The target was a bacterial NIPSNAP family protein: MIVDVRTYDIVPRKMKTYLSLFEEYALPVLRDYIGEPLGYFVVEHGTLNQVVHMWGYESLADLEEKRQAREADPRWDEYLSKSEGLVASQNNKLCRPTNWSSVK

The starting binder was a nanobody: QWQLVESGGGLVQAGGSLRLSCTASGFIFESSMMGWYRQTAGNEREWVAFIHPDGKTKYADSVEGRFTISRDNAKNTVYLQMNSLKPEDTAVYYCAAKEVRRRSRRRRQYWGQGTPVTVSS

In silico complex, binder last:
Amino acid sequence: MIVDVRTYDIVPRKMKTYLSLFEEYALPVLRDYIGEPLGYFVVEHGTLNQVVHMWGYESLADLEEKRQAREADPRWDEYLSKSEGLVASQNNKLCRPTNWSSVK
Amino acid sequence: QWQLVESGGGLVQAGGSLRLSCTASGFIFESSMMGWYRQTAGNEREWVAFIHPDGKTKYADSVEGRFTISRDNAKNTVYLQMNSLKPEDTAVYYCAAKEVRRRSRRRRQYWGQGTPVTVSS
């Protein structure tokens, strides 16, 4: 398994809007192509206006195949259009679990 | 060169039916997500139905149960059967294709020129 750990900075005062659009428009598409997130969190202390979320894949090839299928789906284009301007910056880390991780 | 050519649009009474066809020229049809979009005056183009290369379909809530999308890979043609038409379905309908597998860093989406559909009350 590889884990894509993503951190998004949401434009101030737009967190409720972002989460609502994600749940309505993004999540059904992600479930169809990728599956459930390993976790999806709003940062309560530390860097405000931030989400941290993680997604599991069998391999880099699996990640690329699933992302390509998602991006061909018109519903993903709809989500990207509706959420335009809500994510100020983003980064990700591609990780492998340790042997003692509960996710491995 | 990619081309998408729509046909089958026209004027129909409410409650009636139309069948739209879209024929693709090019070699990516079998591996492409095929779909129909529509646009009313003053509004953004919205997706209506799409069909994956493996045959799986999805419909916008406003048309589910009334419209059926299908594809014939041998003829490079996608169809939209529109039943129980309503005045609200009046729009220009566009055929679209998007490669599922990326050939380059840019994924291309291709559009037809559109076919007008008018549903009279």

Residues are numbered sequentially along each chain, not by an antibody scheme. All structures and binding effects described here were computed, and none was measured in a laboratory.

The site was largely helical, comprising target D32 and Y33 and an acid-rich stretch from E64 to E78. Binder M33 in CDR1, F50 in CDR2, and framework Y37 and W47 covered target A72 to R75. Binder K58 in CDR2 formed a salt bridge with target D32. In CDR3, K98 and R107 paired with target D77 and E71, respectively, while V100 rested on target A69 and A72. Every mutation was made in the binder, on the running best, which at first was the starting design.

Trial 1 combined F50Q, K98R, E99L and R107T, and predicted affinity decreased sharply. Glutamine removed the ring that had lain against target D73, P74 and R75, and threonine could not keep the salt bridge to target E71. Either loss might have mattered, but no reliable pose emerged to show the new contacts.

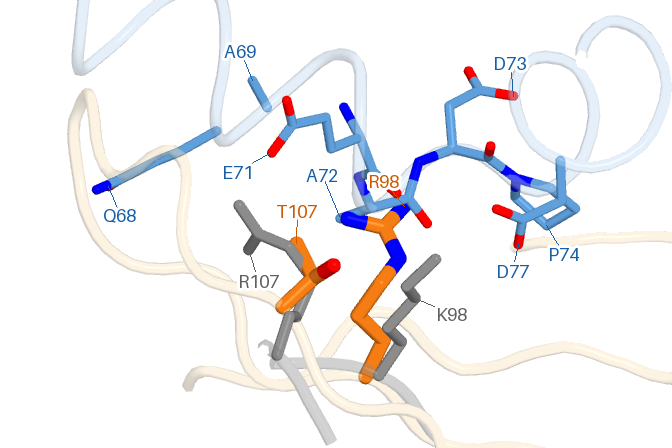
R107T and K98R, overlaid on the earlier pose near target E71 and D77, with old side chains gray, new ones orange and target residues blue. Here and below, any dashes link polar atoms that lie close in one sampled model; only those that persist from model to model count as bonds in the text.

In trial 2, S31N, K56L and R108E reduced predicted binding. None of the original residues had a lasting contact. The new CDR2 leucine reached target D32 and Y33, but binder W47 lost a hydrogen bond to target E78, K98 lost its salt bridge, and V100 left target A69. These losses may have outweighed the added packing.

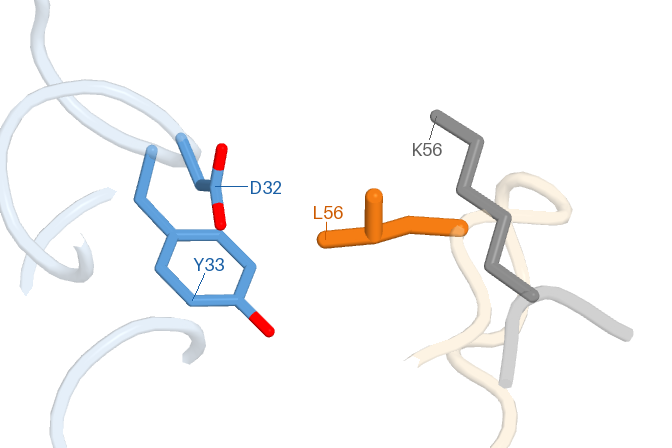
K56L beside target D32 and Y33.

Trial 3 paired F50T with K58E in CDR2 and came out far behind in the prediction. The variant could not be placed with confidence. Threonine offered much less packing surface than phenylalanine, and glutamate put a negative charge where lysine had paired with target D32, plausibly turning attraction into repulsion.

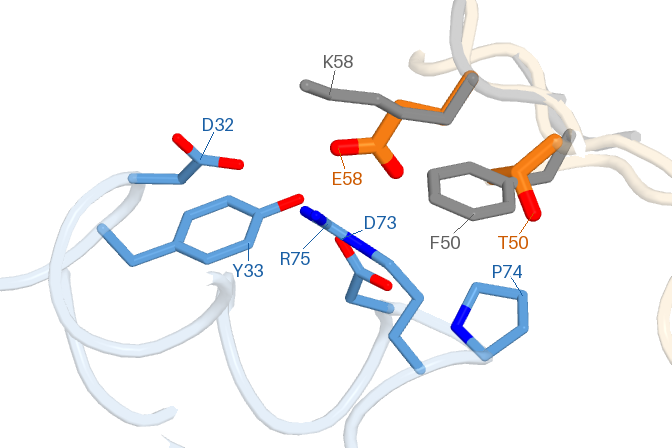
K58E and F50T, overlaid on the earlier pose near target D32, P74 and R75.

With F50H, K58M and R107Y, trial 4 was expected to give a much weaker binder. Its pose was uncertain. Methionine kept a long side chain and tyrosine a bulky one, but neither supplied a charge for target D32 or E71, while histidine made the ring at position 50 smaller and more polar.

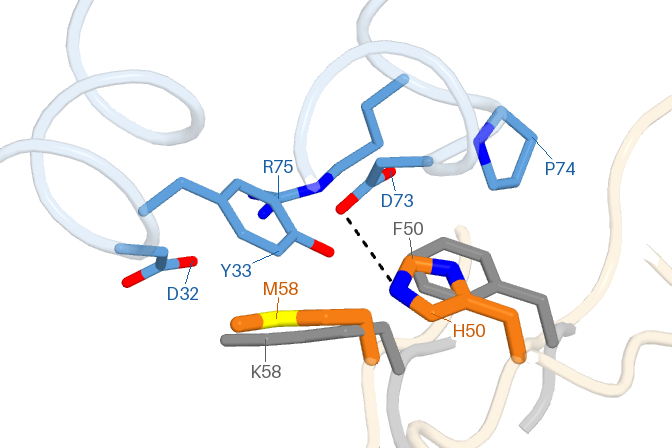
F50H and K58M near target D32, P74 and R75.

Trial 5 introduced K58Q, V100T and R101A, and predicted binding was greatly reduced. Binder R101 had only grazed target Q68, so the likelier costs were the lost charge near target D32 and a hydroxyl facing target A69 and A72. There was no dependable pose to confirm this.

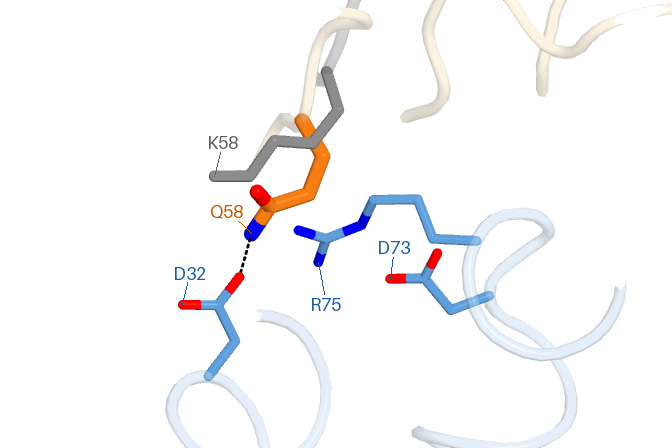
K58Q near target D32, D73 and R75.

In trial 6, I28T, S31L, R105G and R106K left predicted binding essentially unchanged. These CDR1 and CDR3 positions had no persistent hold on the target before or after, which probably explained their tolerance, although binder V100 slipped off target A69. The starting design remained the running best.

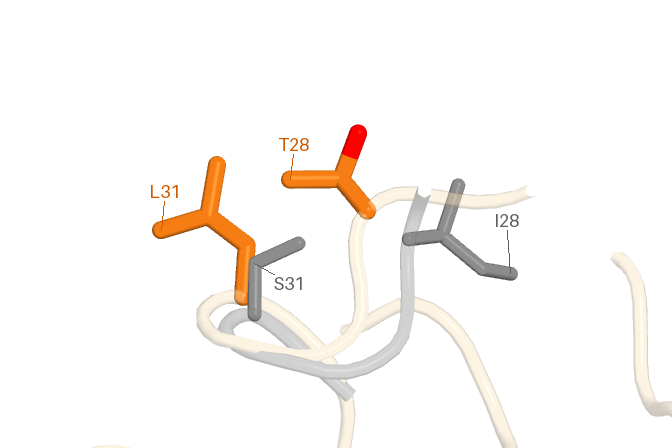
I28T and S31L, with no target residue close enough to be drawn.

Trial 7 made E99G and R107L in CDR3, and predicted affinity decreased. Binder E99 had only brushed target A72, whereas R107 had bonded to target E71 and the backbone of Q68. Leucine's side chain could make neither bond, and glycine may have loosened the loop. The pose was unresolved, as was each mutation's share.

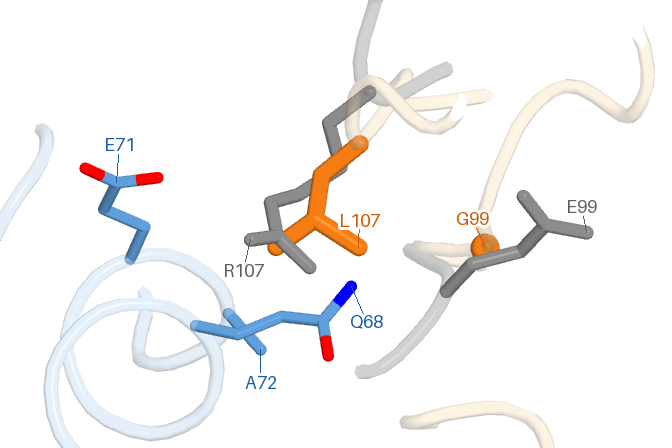
R107L and E99G near target Q68, E71 and A72.

Trial 8, M33V with F50Y, fell far behind in the prediction and gave no trustworthy pose. Tyrosine added only a hydroxyl, which may have fitted poorly against target D73 to R75. However, the short, branched valine could also have lost methionine's packing on target A72 and D73.

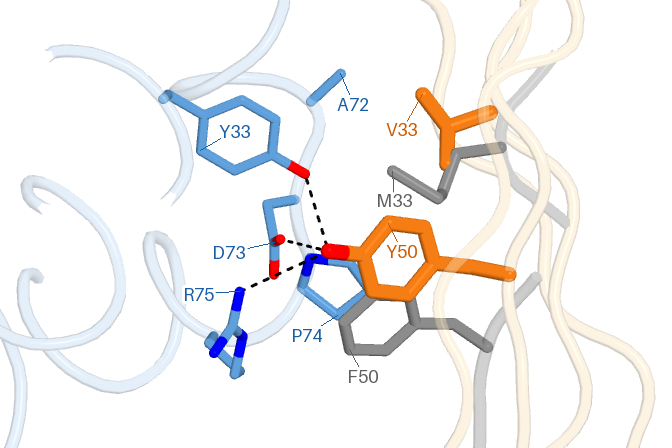
F50Y and M33V near target A72 to R75.

Trial 9 made R101Y and R102S in CDR3, and predicted affinity increased. Both arginines had merely skimmed target Q68. Now the tyrosine lay against target E65 and A69, and the serine's backbone formed a hydrogen bond to Q68. Even on this acidic helix, close fit seemed more useful than loosely placed positive charge. Both mutations entered the running best.

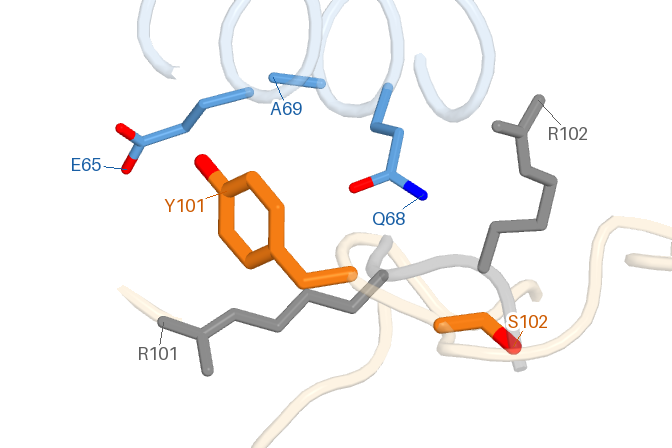
R101Y and R102S beside target E65, Q68 and A69.

In trial 10, K58N, V100I and S102L greatly reduced predicted binding. Asparagine was too short and neutral to replace lysine opposite target D32, and the larger CDR3 side chains may have crowded target Q68, A69 and A72. The new contacts could not be established.

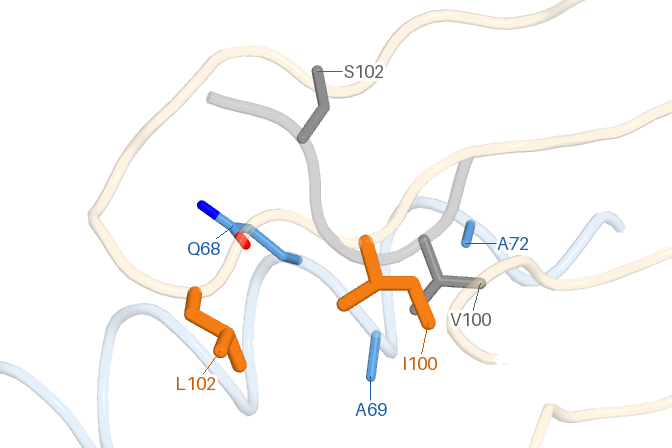
V100I and S102L near target Q68, A69 and A72.

Trial 11 combined M33L, H52N, K56L and R105G, and came out ahead in the prediction. Binder L33 kept methionine's contact with target A72 but exchanged D73 for P74, whose nonpolar ring suits leucine. Binder L56 settled against target D32 and Y33, where lysine had hardly reached, while N52 made only glancing contact and G105 nothing lasting. Elsewhere, binder K98 moved its hydrogen bond from the backbone of target E71 to that of A72. Better packing was a plausible cause, though K56L had also been in the losing combination of trial 2. All four mutations were carried forward.

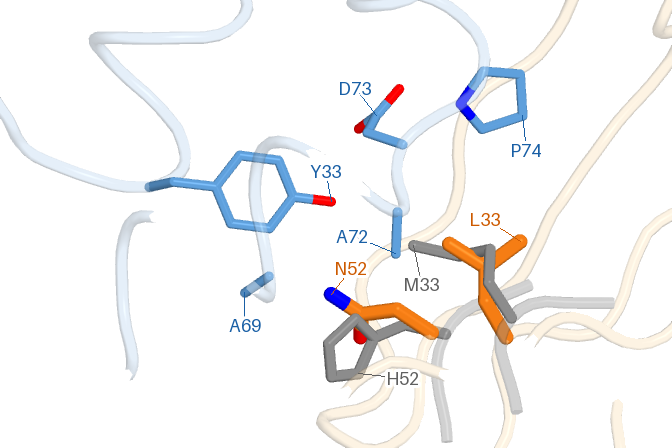
M33L and H52N beside target Y33, A72 and P74.

With F50W, Y101F and S102D in trial 12, predicted affinity decreased steeply, and no clear pose was found. Tryptophan may have been too large for phenylalanine's place on target D73 to R75. The variant also lost the hydroxyl of binder Y101 and gained an aspartate near an already acidic helix.

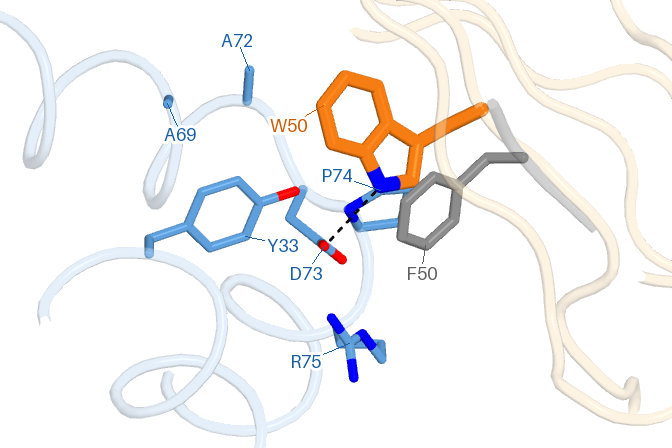
F50W near target D73, P74 and R75.

Trial 13 paired K58E with V100W and was expected to yield a far weaker binder. The modelled nanobody adopted a different pose. Its residue 58 left target D32 and R75 for S59, L60 and A61, and its residue 100 left target A69 and A72 for L60, L63, R67 and L94. Charge reversal and added bulk may have made the original arrangement unfavorable.

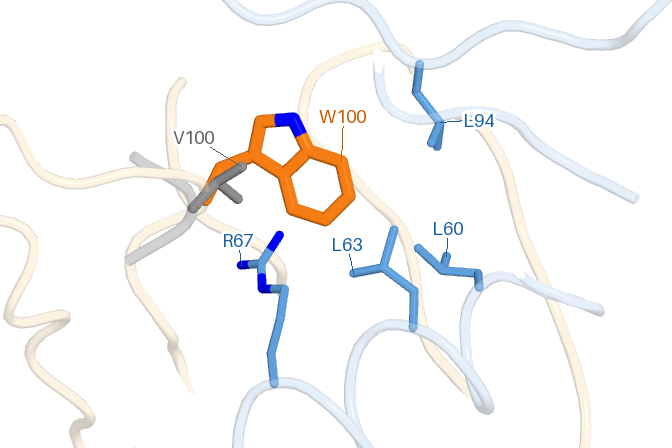
V100W near target L60, L63, R67 and L94, with the old binder overlaid on the new pose.

Trial 14 introduced F50I, N52V, K98I and R107S, and predicted binding was strongly reduced. The mutations removed the aromatic ring on target P74 along with the charges paired with target D77 and E71. With so much changed and the pose in doubt, no single cause could be assigned.

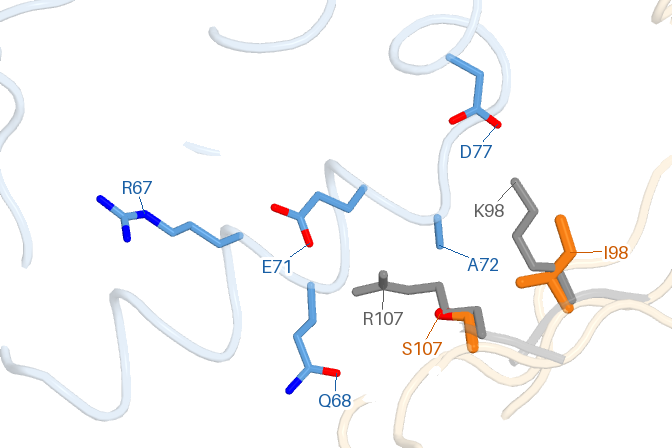
R107S and K98I, overlaid on the earlier pose near target Q68, E71 and D77.

Trial 15, S31L with the reversion L33M, came out behind in the prediction. Methionine returned from target P74 to D73, and binder K98 lost its hydrogen bond to the backbone of target A72. Since L31 stayed off the target and had been tolerated in trial 6, the result suggested a preference for leucine at binder position 33.

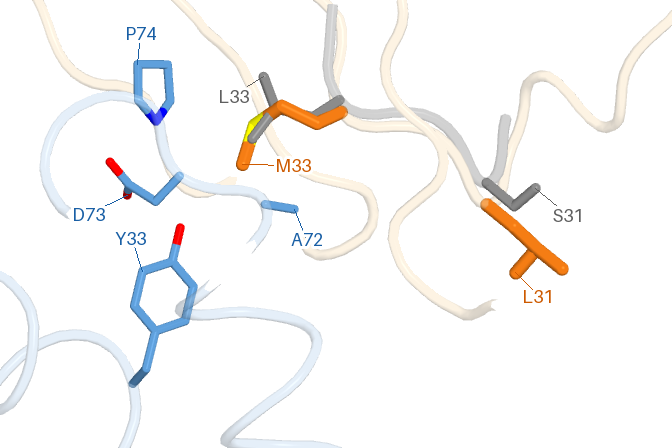
L33M and S31L, with target A72, D73 and P74.

In trial 16, E30R, R107L and R108N improved predicted binding. Binder positions 30 and 108 had no stable contact before or after. Leucine 107 gave up arginine's salt bridge and hydrogen bond but still lay against target Q68 and A72, and binder K98 also lost its polar bonds. In exchange, binder V100 formed a backbone-to-backbone hydrogen bond with target A69, and Y101 gained packing and a hydrogen bond with target E64. CDR3 seemed to have found a better seat on the helix. R107L had fared worse alongside E99G in trial 7, so its value probably depended on context. This variant became the running best.

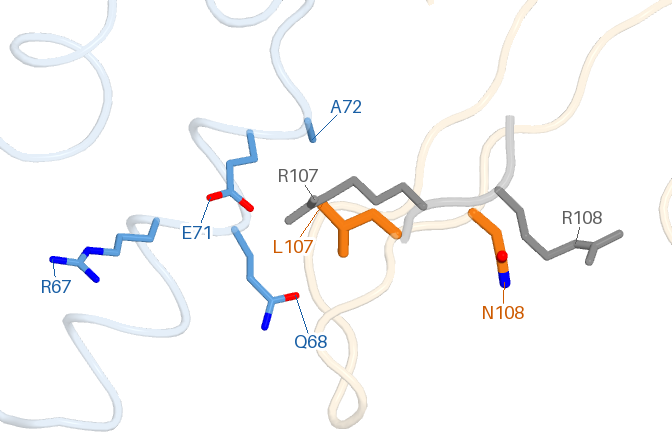
R107L and R108N, with target Q68, E71 and A72.

Trial 17 made L33S and Q109E, and predicted affinity decreased greatly. Serine lost leucine's packing on target P74 and scarcely reached A72. Binder F50 also lost target R75, and V100 its backbone hydrogen bond, although the salt bridge from K98 to target D77 returned. Position 109 stayed clear of the target, making the small, polar serine the likelier cause.

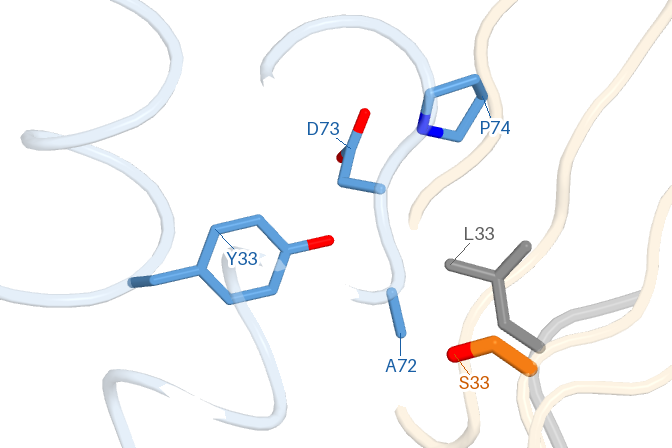
L33S near target A72, D73 and P74.

The best design overall came from trial 16 and was expected to be a much stronger binder than the start, with a confidently modelled interface. It carried E30R, M33L, H52N, K56L, R101Y, R102S, R105G, R107L and R108N.

Its sequence was: QWQLVESGGGLVQAGGSLRLSCTASGFIFRSSLMGWYRQTAGNEREWVAFINPDGLTKYADSVEGRFTISRDNAKNTVYLQMNSLKPEDTAVYYCAAKEVYSRSGRLNQYWGQGTPVTVSS

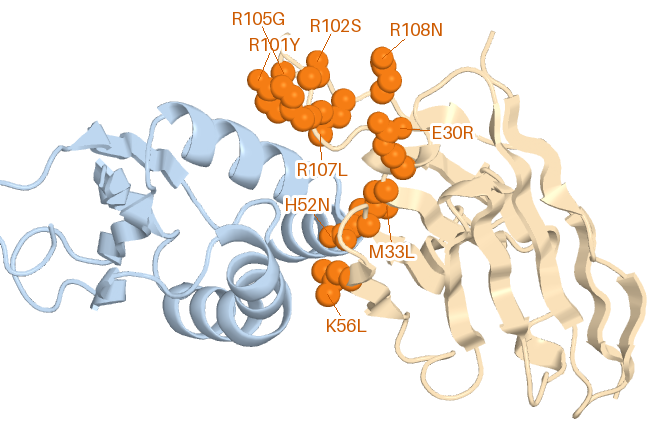
The final complex, with the target pale blue, the binder pale orange and side chains that differ from the start as orange spheres.

Against this target, the predictions favored nonpolar cover around target P74, supplied by binder L33, W47 and F50, together with a lysine at position 58 to pair with target D32. Every variant that replaced F50 or K58 fell far behind, although neither was ever changed alone. Nearby, binder L56 rested on target D32, and N52 ended up hydrogen-bonded to target Y33.

Along target E64 to A72, they favored a close-fitting CDR3, with a compact valine at 100, a tyrosine at 101 for packing and hydrogen bonding, a small serine at 102 and, in that setting, a leucine at 107. Salt bridges to target E71 and D77 were dispensable there. The changes to avoid, as far as combined mutations could show, were resizing or adding polarity to binder F50, neutralizing or reversing the charge at 58, enlarging 100 or 102, and placing a small or polar residue at 33.